Designing an antibody Fv against a DNA-binding protein

The surface this antibody covers on its target, a DNA-binding protein, is made mostly of loops. The heavy chain gathers around a loop bearing proline, phenylalanine, threonine and leucine. The light chain spreads over a nearby tyrosine and arginine, part of the N-terminal segment and a patch of strand residues. All structures and binding effects described here come from computation, and none has been measured.

Target sequence: MATQAFDRTPQAPAESPDNKPYFDGCREGKLILGKCKDTGKVFHYPRHVSPFTLSNNVEFVEAKGTGEIYSWSVARGKEPFCVAYVKLDEGPIMLTNIIECDLDALACGQKVKVKFRATEGDGAPVPMFVLA

Starting Fv: VH: QVELVQSGAEVKKPGESLKISCKGSGYTETDYNIGWVRQAPGKGLEWMGIINPDYGKTRYSPSFQGQVTISADKSISTAYLQWSSLKASDTAMYYCARVLNEESPSTFAYWGQGTLVTVSS VL: DIALTQPASVSGSPGQSITISCTGTSSDVGLLAFLSWYQQHPGKAPKLMIYEVIMRASGVSNRFSGSKSGNTASLTISGLQAEDEADYYCSSEINGQGYAVFGGGTKLTVL

Modelled complex:
């Protein structure tokens, strides 16, 4: 039996000076990753401190916004939804939601693309993913 | 197979210096972050600081900045926690821990057995 | 300042499910993206149970699961067993600061 993902408006994210580059990107429809300049490795969530070296030698780069489902879980109930890890083409795995989908047809390895969802109030939009 | 072996228990007096150690084995890479965690008797865990041995960078929680020194000697896979002048309030169990992998910078997957430090007159 | 708030204690009977919460007290708790759960039995070092909110550590029973909603993460233990009686701590990176914090800890009693 097909179960359509419930379309709920997301809560506004908590914004701060440290995550400003990420949410500025979200307002522009861009998924921002961090990049450690010492190692060349990218990471999500972007930070001003490299998770690899603990240095401040980082920059912020735009992701393609494409990837595949790495793992997923469905919360069943009156307002069913999907929580998923998506492996981005750039390598990082991010926790997000799969939306606009039949929750009974999800599978690891399915291709996905980012879709930014407006949040409550004046909050930044947040990245969620649809099947590509 | 990853093991962290800490130096033995210490009984010290206020004002004395102390350096305790955490030696890692079962892995060949020296770029894994090593952290230190304090637990006062009967109390919870307190995140103290973390070091990347290859790059030599350290980060401390605000409560411990300037209170202790974390260092490492990557040639012998050993991290250190050091006090220049112990206080009675430093009495606690001290754990070292290694992160799960290089992409999980604060996820402590491997723990030492702990070093009990007792500071009393 | 920046804190992760946990209930001081929870209890349950064998076979029940229980949930332990961990709530961030400021936006600097990184939206819990890098939240971990640790179990500590008396006299022992902590053991990693869950990392990155939902990922079980190697060798951890599937009776342990993690989730989050908003600024609150939860550890759920199903089919409660006597061996689950321990202290449980959440931990999260502080957003952009290069360090992390532990929650105050929750004592789980199995009745």
């Amino acid at each position: 039996m097909a179960t359509q993902a419930f379309d709920r408006t997301p809560q506004a994210p908590a914004e701060s000076p440290d995550n400003k580059p990420y949410f500025d990107g979200c307002r522009e429809g861009k998924l921002i990753l961090g990049k450690c300049k010492d190692t060349g490795k990218v990471f999500h969530y972007p930070r001003h401190v490299s998770p690899f070296t603990l240095s401040n030698n980082v920059e912020f780069v735009e992701a393609k916004g494409t990837g595949e489902i790495y793992s997923w879980s469905v919360a069943r109930g009156k307002e069913p939804f999907c929580v998923a890890y998506v492996k981005l083409d750039e390598g990082p795995i991010m926790l997000t939601n799969i939306i606009e989908c039949d929750l009974d047809a999800l599978a690891c390895g399915q291709k996905v693309k980012v879709k930014f969802r407006a949040t409550e109030g004046d909050g930044a939009p947040v990245p969620m993913f649809v099947l590509a | 197979q990853v093991e962290l072996v800490q130096s033995g228990a210490e009984v010290k007096k206020p004002g004395e210096s102390l350096k305790i150690s955490c030696k890692g084995s079962g892995y060949t890479e020296t770029d894994y972050n090593i952290g230190w965690v304090r637990q006062a008797p009967g109390k919870g865990l307190e995140w103290m600081g973390i070091i990347n041995p290859d790059y030599g960078k350290t980060r401390y929680s605000p409560s411990f900045q300037g209170q202790v020194t974390i260092s490492a000697d990557k040639s012998i896979s050993t991290a250190y926690l050091q006090w220049s002048s112990l206080k009675a309030s430093d009495t606690a169990m001290y754990y070292c821990a290694r992160v799960l992998n290089e992409e999980s910078p604060s996820t402590f997957a491997y723990w030492g057995q702990g070093t009990l430090v007792t500071v009393s007159s | 300042d920046i804190a992760l708030t946990q209930p001081a204690s929870v209890s349950g009977s064998p076979g029940q499910s229980i949930t332990i919460s961990c709530t961030g007290t400021s936006s600097d708790v990184g939206l819990l993206a890098f939240l971990s759960w640790y179990q500590q039995h008396p006299g022992k070092a902590p053991k990693l149970m869950i990392y990155e909110v939902i990922m079980r550590a190697s060798g951890v029973s599937n009776r342990f699961s993690g989730s989050k909603s908003g600024n609150t993460a939860s550890l759920t233990i199903s089919g409660l067993q006597a061996e689950d009686e321990a202290d449980y701590y959440c931990s999260s990176e502080i957003n952009g600061q290069g360090y992390a914090v532990f929650g105050g800890g929750t004592k789980l009693t199995v009745l």

Residues are numbered sequentially along each chain, not by an antibody scheme. Each candidate is built on and compared with the reference, the best design so far, which at first is the starting Fv.

Candidate 1, heavy-chain N52V/light-chain E93L, is predicted to bind far worse. In the reference, heavy-chain N52 in CDR-H2 hydrogen-bonds to the backbone of target F52 and rests against T53 and L54, while light-chain E93 in CDR-L3 forms a salt bridge with target R47. Hydrocarbon side chains can supply neither polar interaction, which plausibly explains the loss. The candidate cannot be placed reliably on the target, so its own contacts are unknown.

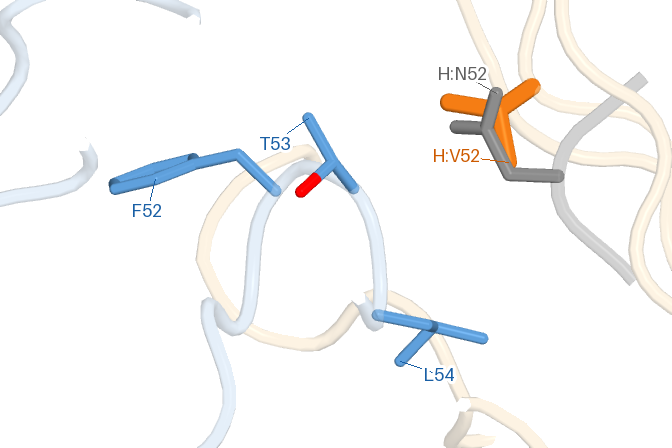
Heavy-chain N52V beside target F52, T53 and L54, with the old side chain gray, the new one orange and the target residues blue. In every panel, a dashed line is a polar contact in that particular model; the text goes by what most predictions agree on, which may be fewer bonds.

Candidate 2 carries heavy-chain N52D/R59K, and predicted binding is much weaker. Heavy-chain R59 in CDR-H2 lies against target V49 and L54, hydrogen-bonding to the L54 backbone and to N56. Both changes look conservative, but lysine lacks arginine's broad array of hydrogen-bond donors, and aspartate replaces asparagine's donor with a negative charge. No dependable model of the complex emerges, so lost hydrogen bonding is only a likely cause.

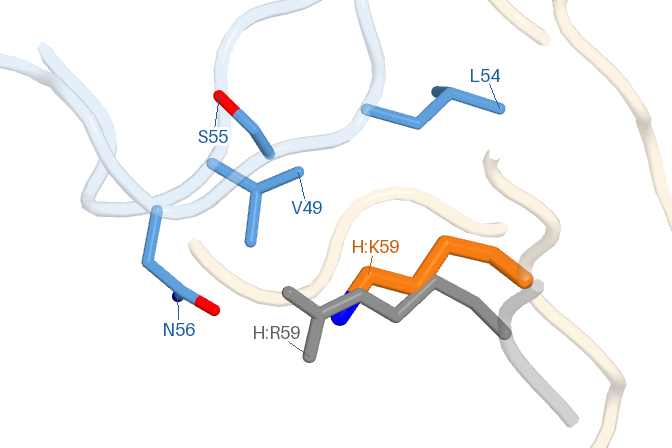
Heavy-chain R59K with target V49, L54, S55 and N56.

With light-chain L35V/G96F, candidate 3 leaves predicted binding about the same. Light-chain position 35 makes no lasting target contact with either side chain. In CDR-L3, G96 only grazes the target, whereas phenylalanine lies against target D18, N19, Y45 and R47. The added contact brings no clear benefit, and neither change is kept.

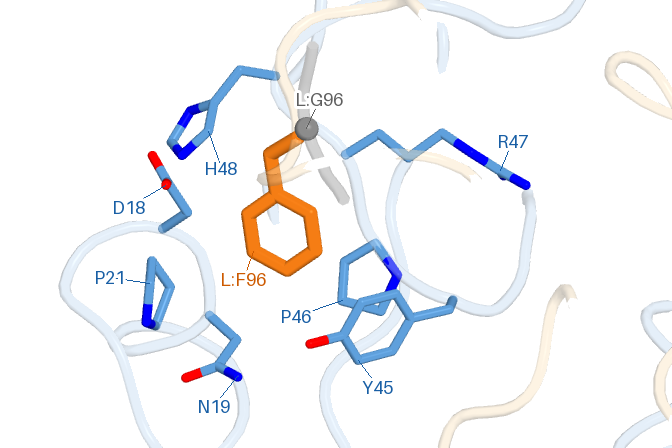
Light-chain G96F among target residues including D18, N19, Y45 and R47.

Candidate 4, heavy-chain I51P/E102S, has greatly reduced predicted binding. Heavy-chain E102 in CDR-H3 forms a salt bridge with target K41 that serine cannot reproduce. Heavy-chain I51 hardly reaches target L54, but proline could distort the backbone next to heavy-chain N52. With no trustworthy bound structure, either change or both could be responsible.

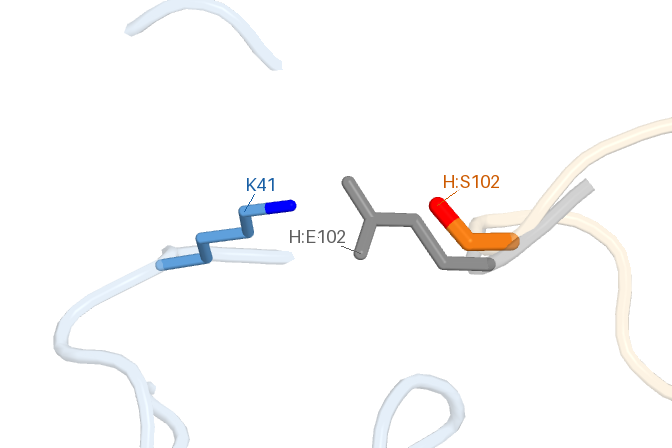
Heavy-chain E102S with target K41.

For candidate 5, light-chain L35V/Q97S, predicted binding is essentially unchanged. Light-chain Q97 in CDR-L3 hydrogen-bonds to target D18, while the shorter serine only brushes target V49. Light-chain V35 again has no steady partner, and light-chain L31 gains contact with target P13. The bond to D18 appears dispensable or compensated, and the reference stays.

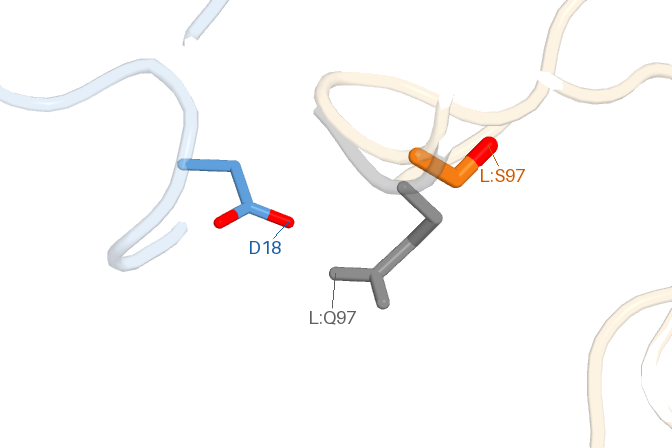
Light-chain Q97S with target D18.

Candidate 6 introduces heavy-chain N33Y/R59Y and is predicted to bind much worse. Both heavy-chain N33, in CDR-H1, and R59 touch target L54 in the reference. Aromatic rings may crowd that leucine, and tyrosine is unlikely to reproduce arginine's hydrogen bonds, although the modelled complex is too uncertain to confirm either idea.

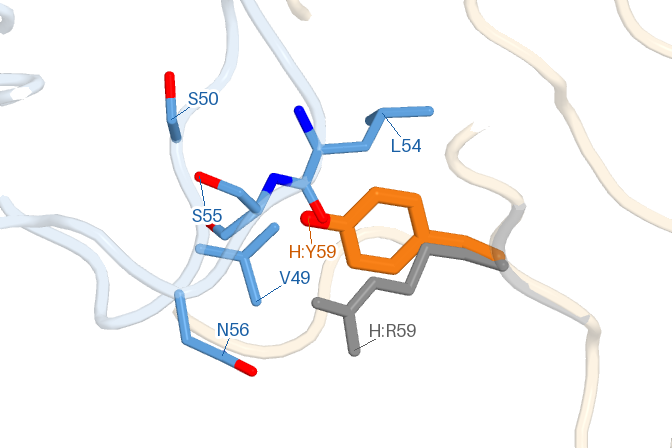
Heavy-chain R59Y, laid onto the reference's pose, with target V49, S50, L54, S55 and N56.

Predicted binding is weaker for candidate 7, heavy-chain N52V/light-chain N95I. Valine again removes the amide that bonds to the backbone of target F52. Light-chain N95 in CDR-L3 only skims target S16, D18, N19 and Y45, a largely polar patch that may not suit isoleucine. The new contacts are unresolved, but the repeated losses in candidates lacking heavy-chain N52 suggest that it matters.

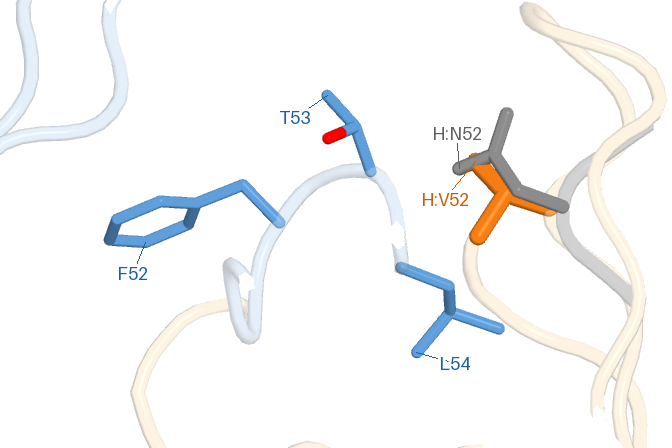
Heavy-chain N52V with target F52, T53 and L54.

Candidate 8, heavy-chain R59M/light-chain V53I, is predicted to bind worse. Methionine keeps a long side chain but cannot donate arginine's hydrogen bonds to target L54 and N56. Light-chain V53 in CDR-L2 touches target L95, and isoleucine enlarges it only modestly. Losing the arginine seems the likelier cause, though there is no reliable structure to show it.

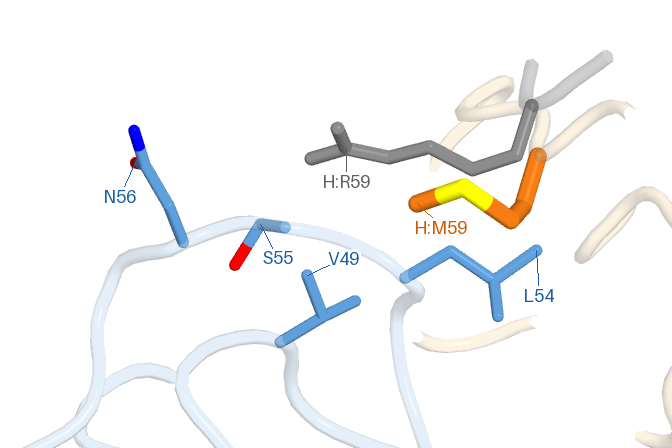
Heavy-chain R59M with target V49, L54, S55 and N56.

Candidate 9 combines heavy-chain Y55H/light-chain L31P, and predicted binding stays about level. At heavy-chain position 55 in CDR-H2, histidine keeps tyrosine's contact with target T53 but not with D38. At light-chain position 31 in CDR-L1, proline keeps leucine's contact with target Y45 but not with F23. Light-chain I54 meanwhile reaches target L95. The lost contacts seem peripheral, and the starting Fv remains the reference.

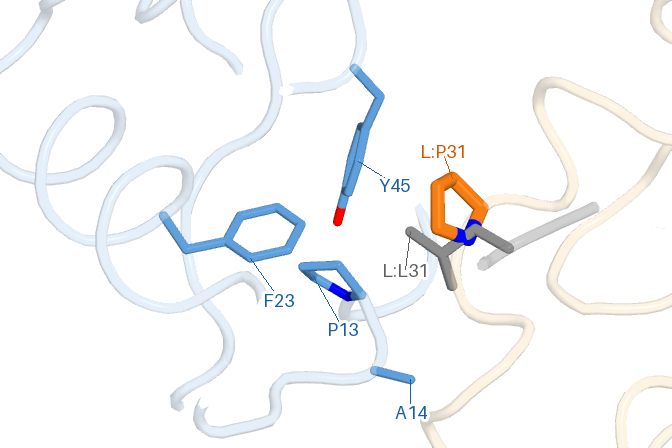
Light-chain L31P with target P13, A14, F23 and Y45.

Candidate 10, light-chain L31N/V53I, is predicted to bind better. Where light-chain L31 leans on target F23 and Y45, asparagine sits against target A14 and hydrogen-bonds to its backbone and to Y45. Light-chain I53 does not hold valine's contact with target L95, which passes to neighboring I54. Target D18 exchanges its bond to light-chain Q97 for contact with light-chain N95 and a bond to the G96 backbone. The asparagine's polar contacts offer a plausible explanation, but its effect is not isolated. Both changes enter the reference.

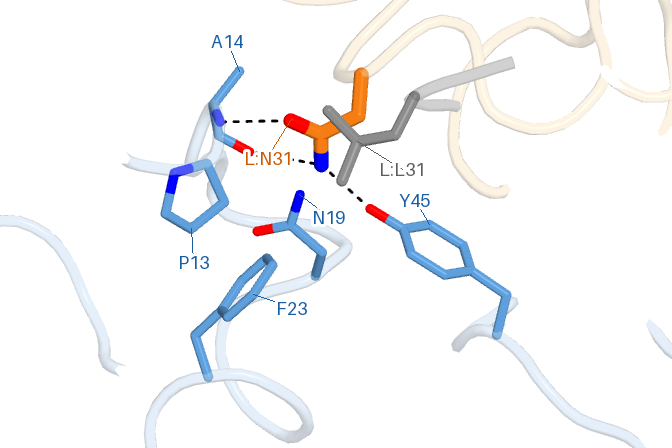
Light-chain L31N with target P13, A14, N19, F23 and Y45.

In candidate 11, heavy-chain K57N/P105L, predicted binding is improved. Heavy-chain K57 in CDR-H2 simply rests against target L54. Asparagine preserves that contact and adds a hydrogen bond to the backbone of target T53. In CDR-H3, P105 sits against target P51, while leucine only grazes P51 and L54. Target D18 returns to light-chain Q97 from N95 and G96. The new backbone bond may account for the gain, though the changes are only tested together. This candidate becomes the reference.

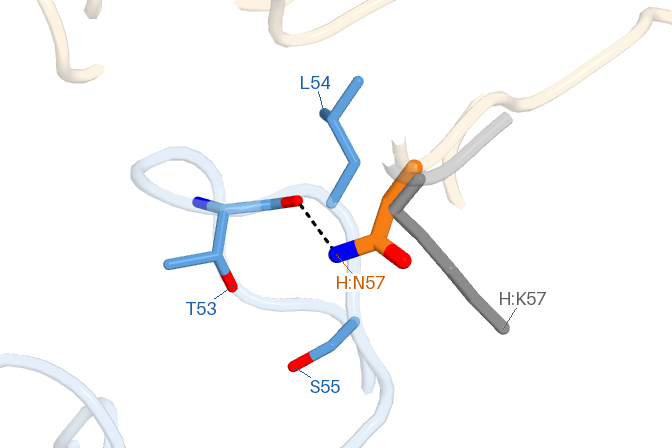
Heavy-chain K57N with target T53, L54 and S55.

Candidate 12, heavy-chain I50L/light-chain I54V, is predicted to bind about as well as the reference. At heavy-chain position 50, either isomer meets target L54. Shortening light-chain I54 in CDR-L2 gives up target Y85 and L95 for a faint touch on V83. Also lost are backbone hydrogen bonds linking heavy-chain E103 to target R47 and light-chain E52 to target Y85, along with a contact that light-chain I53 makes with target L95 in the current reference. The contacts do not explain why this costs so little. Neither change is kept.

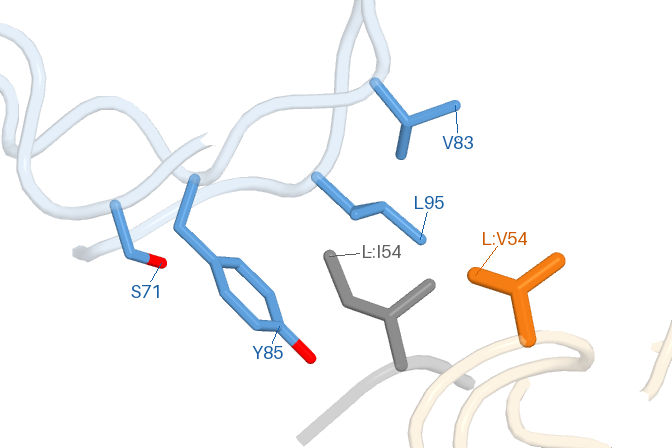
Light-chain I54V with target S71, V83, Y85 and L95.

With heavy-chain F108Y/light-chain A33I, candidate 13 has stronger predicted binding. Light-chain A33 in CDR-L1 has no steady partner, but the larger isoleucine reaches target Y45. Heavy-chain position 108 makes no lasting target contact before or after. Elsewhere, heavy-chain L105 gains target R47, and light-chain N31 gains target P13 while losing its bond to Y45. The backbone bond between light-chain E52 and target Y85 disappears, as does the contact of light-chain I53 with target L95. Hydrophobic packing against Y45 is a reasonable explanation, although heavy-chain Y108 could help indirectly. Both changes are carried forward.

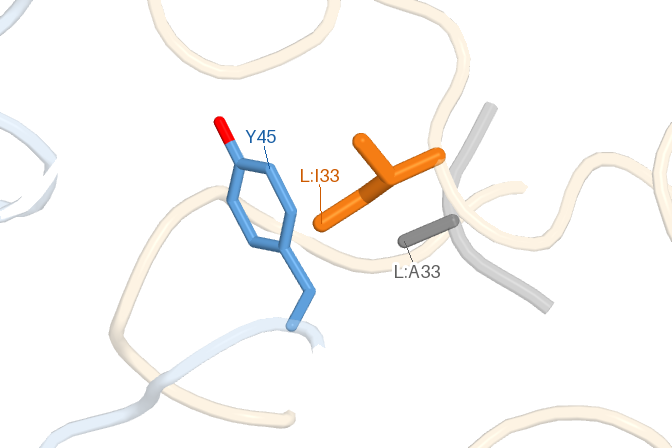
Light-chain A33I with target Y45.

Candidate 14 carries heavy-chain N33L/R59N, and predicted binding is reduced. In the reference, heavy-chain N33 now hydrogen-bonds to the backbone of target P51 as well as touching L54, and leucine retains only the L54 contact. Asparagine at heavy-chain position 59 loses arginine's bond to the target L54 backbone and scarcely reaches V49. Heavy-chain L105 also lets go of target R47 and P51, and light-chain N31 of target P13, while light-chain I53 regains target L95. A looser hold on the loop's backbone probably underlies the result, and the reference stays.

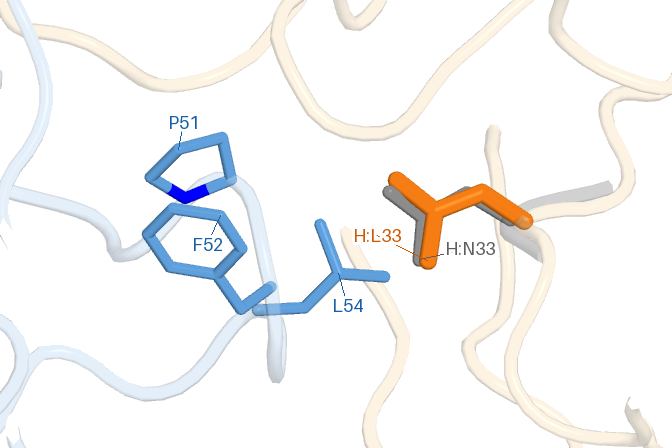
Heavy-chain N33L with target P51, F52 and L54.

The best design overall is candidate 13, which is predicted to bind far better than the starting Fv and has a confidently modelled interface. It carries heavy-chain K57N/P105L/F108Y and light-chain L31N/A33I/V53I.

Final Fv: VH: QVELVQSGAEVKKPGESLKISCKGSGYTETDYNIGWVRQAPGKGLEWMGIINPDYGNTRYSPSFQGQVTISADKSISTAYLQWSSLKASDTAMYYCARVLNEESLSTYAYWGQGTLVTVSS VL: DIALTQPASVSGSPGQSITISCTGTSSDVGNLIFLSWYQQHPGKAPKLMIYEIIMRASGVSNRFSGSKSGNTASLTISGLQAEDEADYYCSSEINGQGYAVFGGGTKLTVL

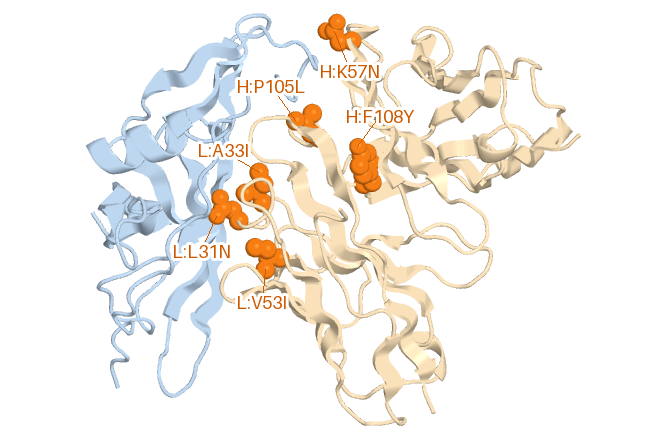
The whole final complex, with the target pale blue, the binder pale orange and the side chains that differ from the start as orange spheres.

Against this target, the predictions favor a binder that hydrogen-bonds to the loop backbone from target P51 to L54 while surrounding the L54 side chain. That means compact asparagines at heavy-chain positions 33, 52 and 57, a long arginine at 59, and isoleucine or leucine at 50. They also favor keeping the acidic heavy-chain E102 and light-chain E93 opposite target K41 and R47, respectively. In CDR-L1, the preferred combination is asparagine at 31 for the backbone of target A14 and isoleucine at 33, beside F34, for target Y45. Because the changes come in pairs, each of these preferences is an inference.

The predictions argue most consistently against replacing heavy-chain N52 or R59, even with similar residues, and they also caution against proline at heavy-chain 51 or a bulky or nonpolar residue at heavy-chain 33. Heavy-chain position 55 and light-chain positions 35, 54, 96 and 97 appear tolerant of the changes tried, and contact gained or lost there makes little difference to predicted binding.